The starting design is a 90-residue minibinder that lays its first two helices against a DUF4411 family protein from Brachyspira.

Target sequence: MKYIVDTNVFIPILNYYYEDIFISFWEKFNELVKENIIISVRDVYKELENSKNFNILKKFEDIFLEPNNDEIDMIREMLNNPNFIKSKDKDKIINGKPYADLYIIAKAKKENCIVVTDETFIENAPKIPTICKYYNIECINMHDFIKRLNLKL

Starting binder sequence: HKNLSKEEEAEELLEEAEFIAYQLSGDLAEIAAEQGIDVEEFKKIVKKVLFKHFPDLDDEIFDELFDSYLEANGFDKDGKRIKKRKRKKN

Binder helix 1 runs past the target's Tyr16 and Tyr17 toward His143, Ile146 and the chain end at Leu153. Helix 2 covers the target loop carrying Tyr18, Asp20, Ile21 and Phe22. All structures and binding effects here are computed, and none was measured in an experiment.

Each candidate carries substitutions in the binder and is compared with the baseline, the best design up to that point.

## Q23D and L28M

With Q23D and L28M, both in helix 1, the first candidate is predicted to bind more tightly than the start. Binder Gln23 only grazes target Tyr16, whereas Asp23 rests against it and forms a hydrogen bond, a natural role for a carboxylate beside a tyrosine. Leu28 touches target Tyr17 and Leu153; the flexible Met28 keeps Tyr17 and exchanges Leu153 for Phe22.

In helix 2, Val49 now reaches target Tyr16, and His53 hydrogen bonds to the backbone of target Asn15. Either substitution could be responsible for the gain, and both enter the baseline.

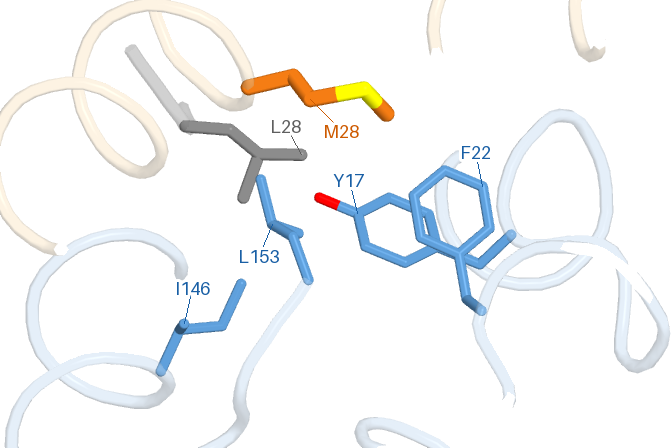
L28M with target Tyr17, Phe22, Ile146 and Leu153, the old side chain in gray, the new in orange and target residues in blue. The close-ups each come from a single predicted structure, whose polar contacts are dashed; a bond that most other predictions lack is treated as absent in the text.

## D23I and I31M

Combining D23I and I31M in helix 1 gives a candidate that ranks worse. Isoleucine cannot reproduce the hydrogen bond from Asp23 to target Tyr16 and finds no lasting contact, while binder Ile20 and Val49 also lose that tyrosine. Met31 keeps target His143 and Ile146 but misses Leu153, which Ile31 touches in the baseline. Either loss may matter, and neither substitution is kept.

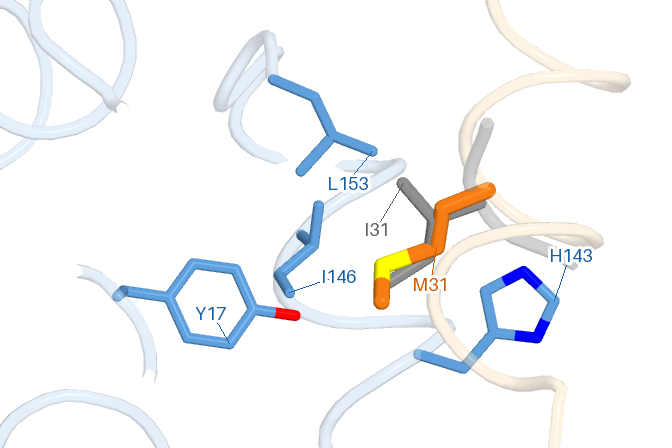
I31M with target Tyr17, His143, Ile146 and Leu153.

## E34D and H53R

E34D in helix 1 and H53R in helix 2 leave the ranking about where it was. In the baseline, Glu34 lies against target His143 and hydrogen bonds to it, and the shorter Asp34 preserves that bond. Arg53 gives up the histidine's contacts with target Asn15, Tyr16 and Tyr18, and brings a positive charge near the target's Lys52. That looks costly, so the contacts do not explain the even result. The baseline stands.

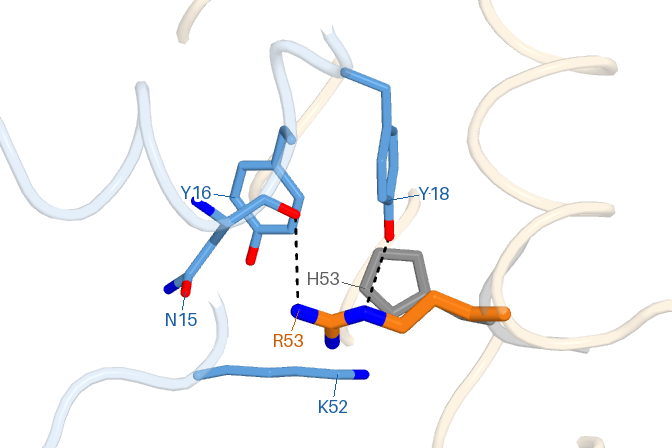
H53R with target Asn15, Tyr16, Tyr18 and Lys52.

## E34S, I37W, V49L and K52M

A candidate carrying E34S, I37W, V49L and K52M is far less likely to bind, by the model. It has no reliable placement on the target, so only the old contacts can guide an explanation.

Ser34 removes the acid beside target His143, and Met52 cannot form the salt bridge that binder Lys52 makes with target Asp20. The other substitutions enlarge the loop residue touching target Leu153 and the helix 2 residue touching Tyr16 and Phe22. Lost charge and crowding are both plausible, and the set is dropped.

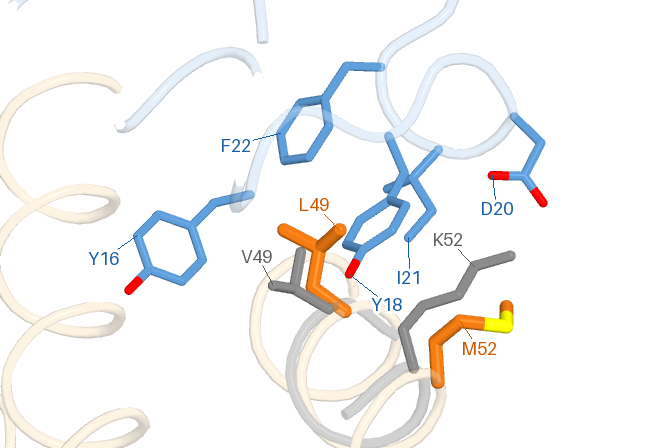
V49L and K52M laid onto the baseline pose, with target Tyr16, Tyr18, Asp20, Ile21 and Phe22.

## I31M and E34L

The calculation strongly disfavors I31M paired with E34L, and settles on no convincing complex. Both positions face target His143 from helix 1. Met31 still allowed a defined interface when paired with D23I, so suspicion leans toward Leu34, which cannot hydrogen bond to the histidine as glutamate does. The pair is discarded.

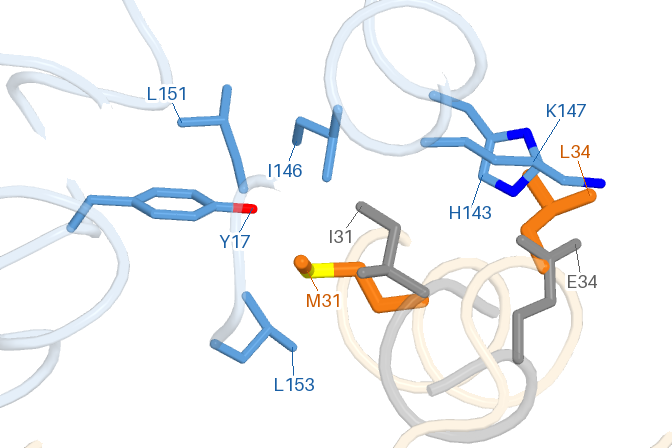
I31M and E34L laid onto the baseline pose, with target Tyr17, His143, Ile146, Lys147, Leu151 and Leu153.

## M28Y, K48V, K52Y and H53F

Together, M28Y, K48V, K52Y and H53F underperform badly in silico, leaving the binder's position uncertain. Tyr28 puts a rigid ring where methionine fits against target Tyr17 and Phe22. In helix 2, Val48 shortens the side chain lying on target Ile21, Tyr52 forfeits the salt bridge to Asp20, and Phe53 cannot hydrogen bond to Asn15 or Tyr18. Extra rings apparently do not guarantee a fit to an aromatic surface, and none of these changes is kept.

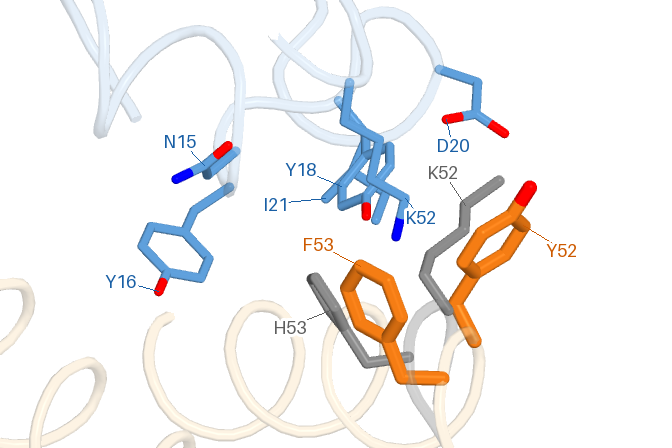
K52Y and H53F laid onto the baseline pose, with target Asn15, Tyr16, Tyr18, Asp20, Ile21 and Lys52.

## I20F, E30Q, A32L and E34K

The helix 1 substitutions I20F, E30Q, A32L and E34K rank far worse, with no dependable binding arrangement. Phe20 adds bulk at target Tyr16, and Leu32 does so where alanine just brushes Leu153. Both glutamates touching target His143 lose their negative charge, and Lys34 could be repelled by the target's nearby Lys147. These effects cannot be separated, and the baseline is unchanged.

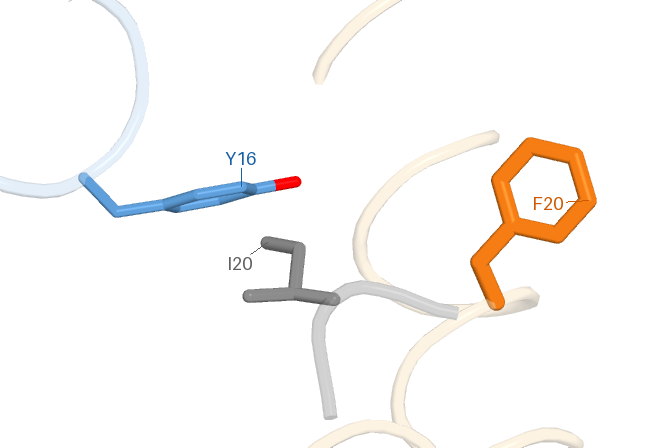
I20F laid onto the baseline pose, with target Tyr16.

## M28F and E34Q

With M28F and E34Q in helix 1, predicted binding is much weaker, and the model cannot place the binder with confidence. Phenylalanine may be too rigid for the space methionine fills at target Tyr17 and Phe22. Glutamine keeps glutamate's shape beside target His143 but lacks its charge. Both ideas agree with earlier candidates, though neither is tested alone, and the pair is set aside.

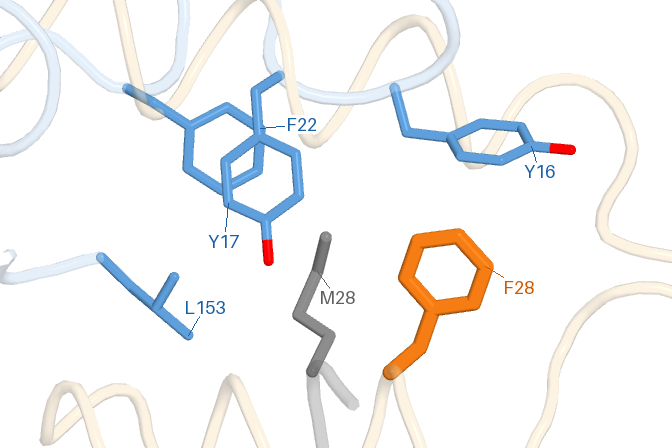
M28F laid onto the baseline pose, with target Tyr16, Tyr17, Phe22 and Leu153.

## A33L and Y69F

A33L in helix 1 and Y69F in helix 3 perform about as well as the baseline in silico. Neither position has a persistent target contact before or after, which may explain the tolerance. Elsewhere, binder Ile20 loses target Tyr16 and His53 loses its bond to target Asn15, at no evident cost. The substitutions are not adopted.

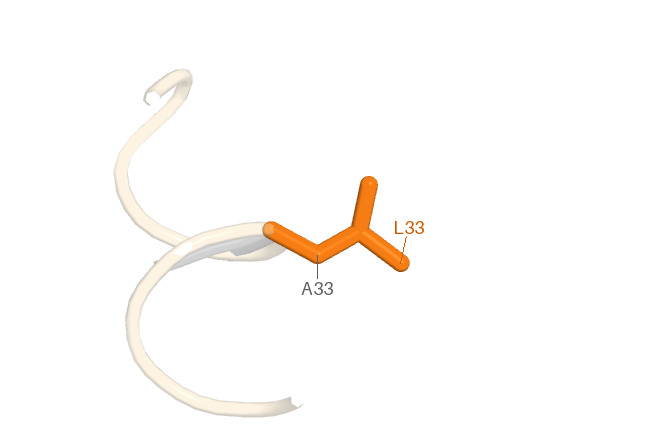
A33L, with no target residue close enough to be drawn.

## A32V and K48H

By the model, A32V with K48H makes binding much less likely, and no trustworthy complex emerges. Valine is bulkier and less suited to a helix than alanine, which might disturb helix 1 near target Leu153. In helix 2, histidine replaces the flexible lysine chain lying on target Ile21. Such modest contacts do not readily account for so large a drop. The baseline stays.

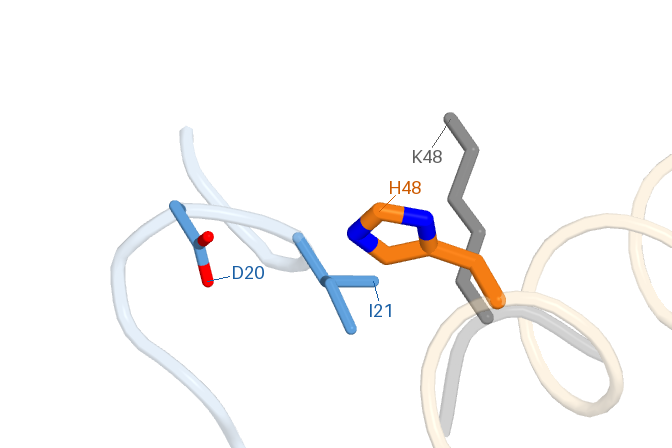
K48H laid onto the baseline pose, with target Asp20 and Ile21.

## Q35R and V49A

Q35R and V49A are heavily disfavored by the calculation, which yields no credible docking. At the end of helix 1, Gln35 hydrogen bonds to the backbone of target Leu151 and Leu153 and touches Lys152. Arginine is longer, positively charged and unable to accept a hydrogen bond with its side chain. In helix 2, Ala49 removes carbon that meets target Tyr16 and Phe22. Either could undo an anchor, and neither is retained.

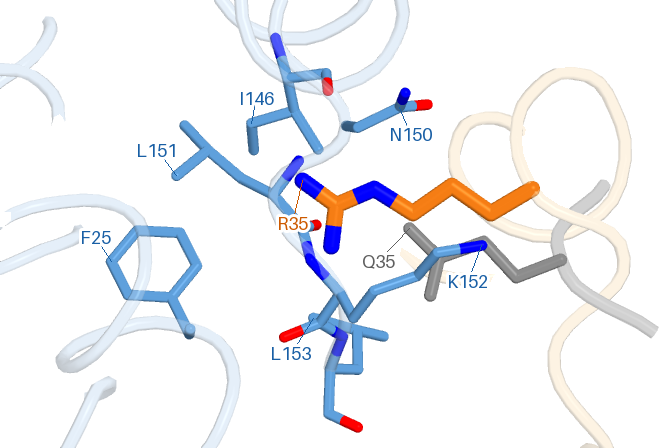
Q35R laid onto the baseline pose, with target Phe25, Ile146, Asn150, Leu151, Lys152 and Leu153.

## L24G and M28I

The candidate with L24G and M28I ranks far below the baseline and lacks a well-defined position on the target. Glycine removes the side chain touching target Tyr16 and tends to loosen a helix. One turn along helix 1, isoleucine branches close to the backbone and may not follow methionine's path to target Tyr17 and Phe22. Both substitutions are left behind.

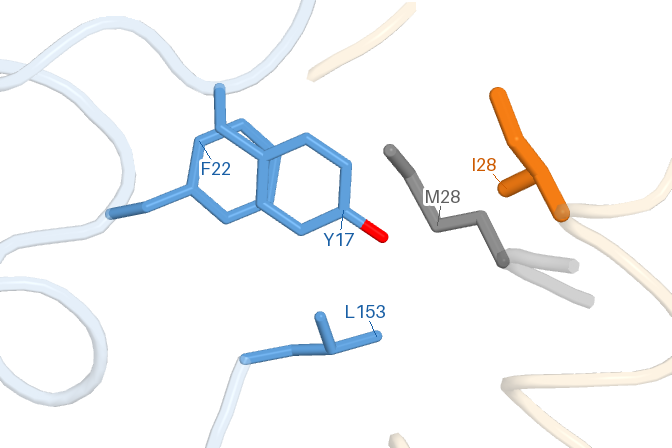
M28I laid onto the baseline pose, with target Tyr17, Phe22 and Leu153.

## L24Q and I37S

L24Q plus I37S is predicted to bind much more weakly, without a reliable bound structure. Leu24 in helix 1 meets target Tyr16, and Ile37 in the following loop meets target Leu153. Making both polar probably weakens hydrophobic packing at two separate parts of the interface, so the baseline keeps its residues.

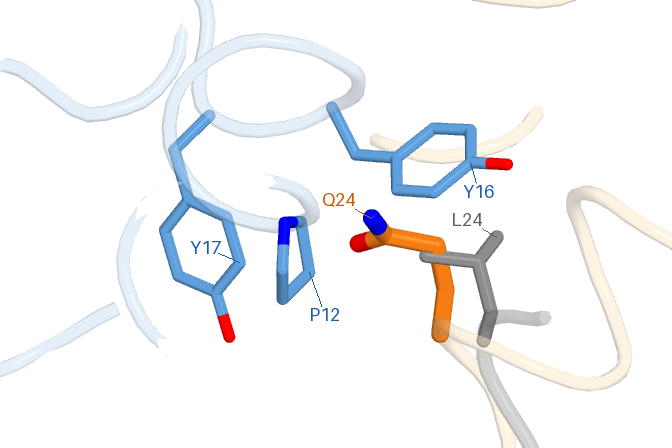
L24Q laid onto the baseline pose, with target Pro12, Tyr16 and Tyr17.

## I20M, L24A, D27N and H53R

This candidate combines I20M, L24A, D27N and H53R, and it outperforms the baseline in silico. In helix 1, Met20 and Ala24 both maintain contact with target Tyr16. Met28 now touches that ring too, perhaps using room freed by the alanine. Asp27 sits near the like-charged target Asp118, whereas the neutral Asn27 avoids that repulsion and hydrogen bonds to target Tyr17. Binder Glu34 trades its hydrogen bond to His143 for a salt bridge with target Lys147.

Arg53 again loses the histidine's contacts and approaches the target's Lys52. Since it brought no net gain alongside E34D, the helix 1 changes seem the likelier source of the improvement, though none is isolated. All four join the baseline.

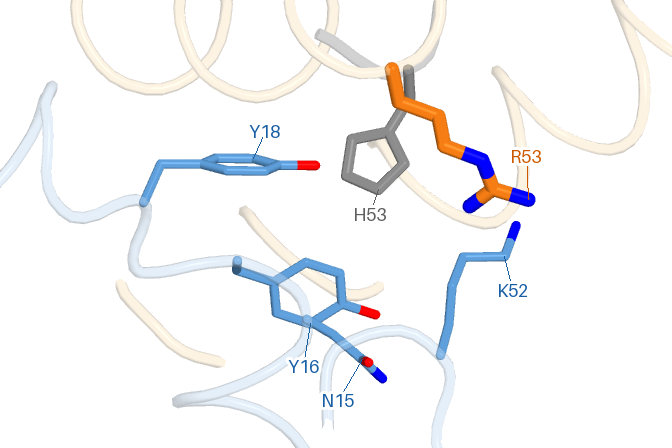
H53R with target Asn15, Tyr16, Tyr18 and Lys52.

## M20L, E34Q, I37V and R53Y

Against the updated baseline, M20L, E34Q, I37V and R53Y rank far worse, and the binder's placement becomes uncertain. Leu20 and Val37 alter the hydrophobic contacts with target Tyr16 and Leu153, while Tyr53 removes the like charge near target Lys52. Gln34 cannot form the salt bridge to target Lys147, a plausible cause given the earlier candidates lacking an acid there. Nothing is carried forward.

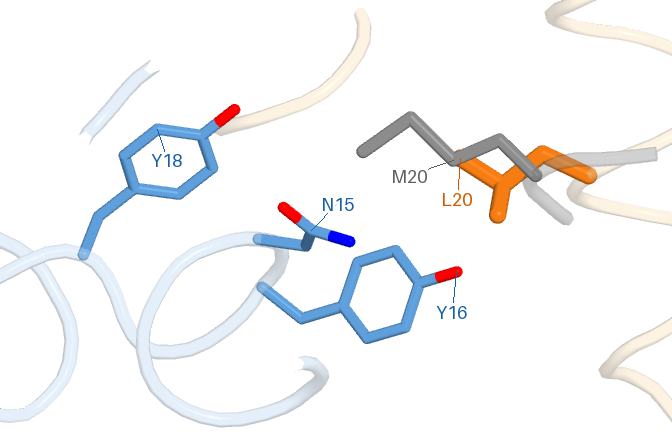
M20L laid onto the baseline pose, with target Asn15, Tyr16 and Tyr18.

## H1S and K48L

H1S and K48L make no appreciable difference to predicted binding. The binder's first residue has no stable target contact as either histidine or serine. In helix 2, Leu48 lies on target Ile21 as lysine does, suggesting that this contact relies on the hydrocarbon chain rather than the charge. The baseline remains.

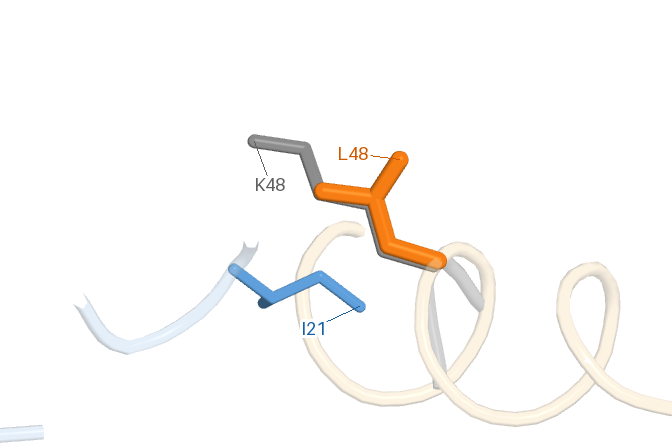
K48L with target Ile21.

## The resulting design

The best design overall carries I20M, Q23D, L24A, D27N, L28M and H53R. It ranks far better than the start, and its interface is predicted with confidence.

Final binder sequence: HKNLSKEEEAEELLEEAEFMAYDASGNMAEIAAEQGIDVEEFKKIVKKVLFKRFPDLDDEIFDELFDSYLEANGFDKDGKRIKKRKRKKN

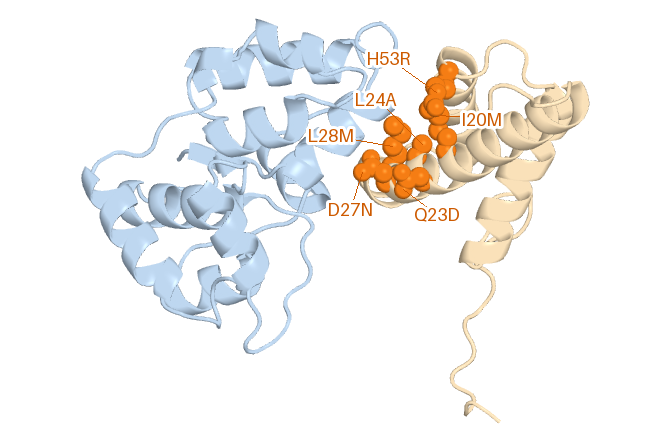
The whole final complex, with the target in pale blue, the binder in pale orange and side chains that differ from the start as orange spheres.

## What this target wants

The predictions favor a close fit around the target's Tyr16, Tyr17 and Phe22. Binder Met20, Ala24, Met28 and Val49 supply flexible or compact nonpolar side chains, while Asp23 and the neutral Asn27 hydrogen bond to the tyrosines. Along the neighboring target loop, binder Ile45 covers Phe22, Lys52 pairs with Asp20, and either lysine or leucine at position 48 lies on Ile21.

Near the target's C-terminus, the calculations favor hydrophobic binder residues Ile31 and Ile37 against Leu153, Gln35 for backbone hydrogen bonds, and an acid at position 34 beside His143 and Lys147. Every candidate without that acid fares far worse, while aspartate is tolerated. Binder positions 1, 33 and 69 appear permissive, and position 53 accepts histidine or arginine.

The changes to avoid, by the model, are losing the acid at binder position 34, placing a ring or isoleucine at 28, enlarging Ala32, using glycine or glutamine at 24, and replacing Gln35, Ile37, Val49 or Lys52. Each appears only alongside other substitutions, so these cautions are inferences from combined results.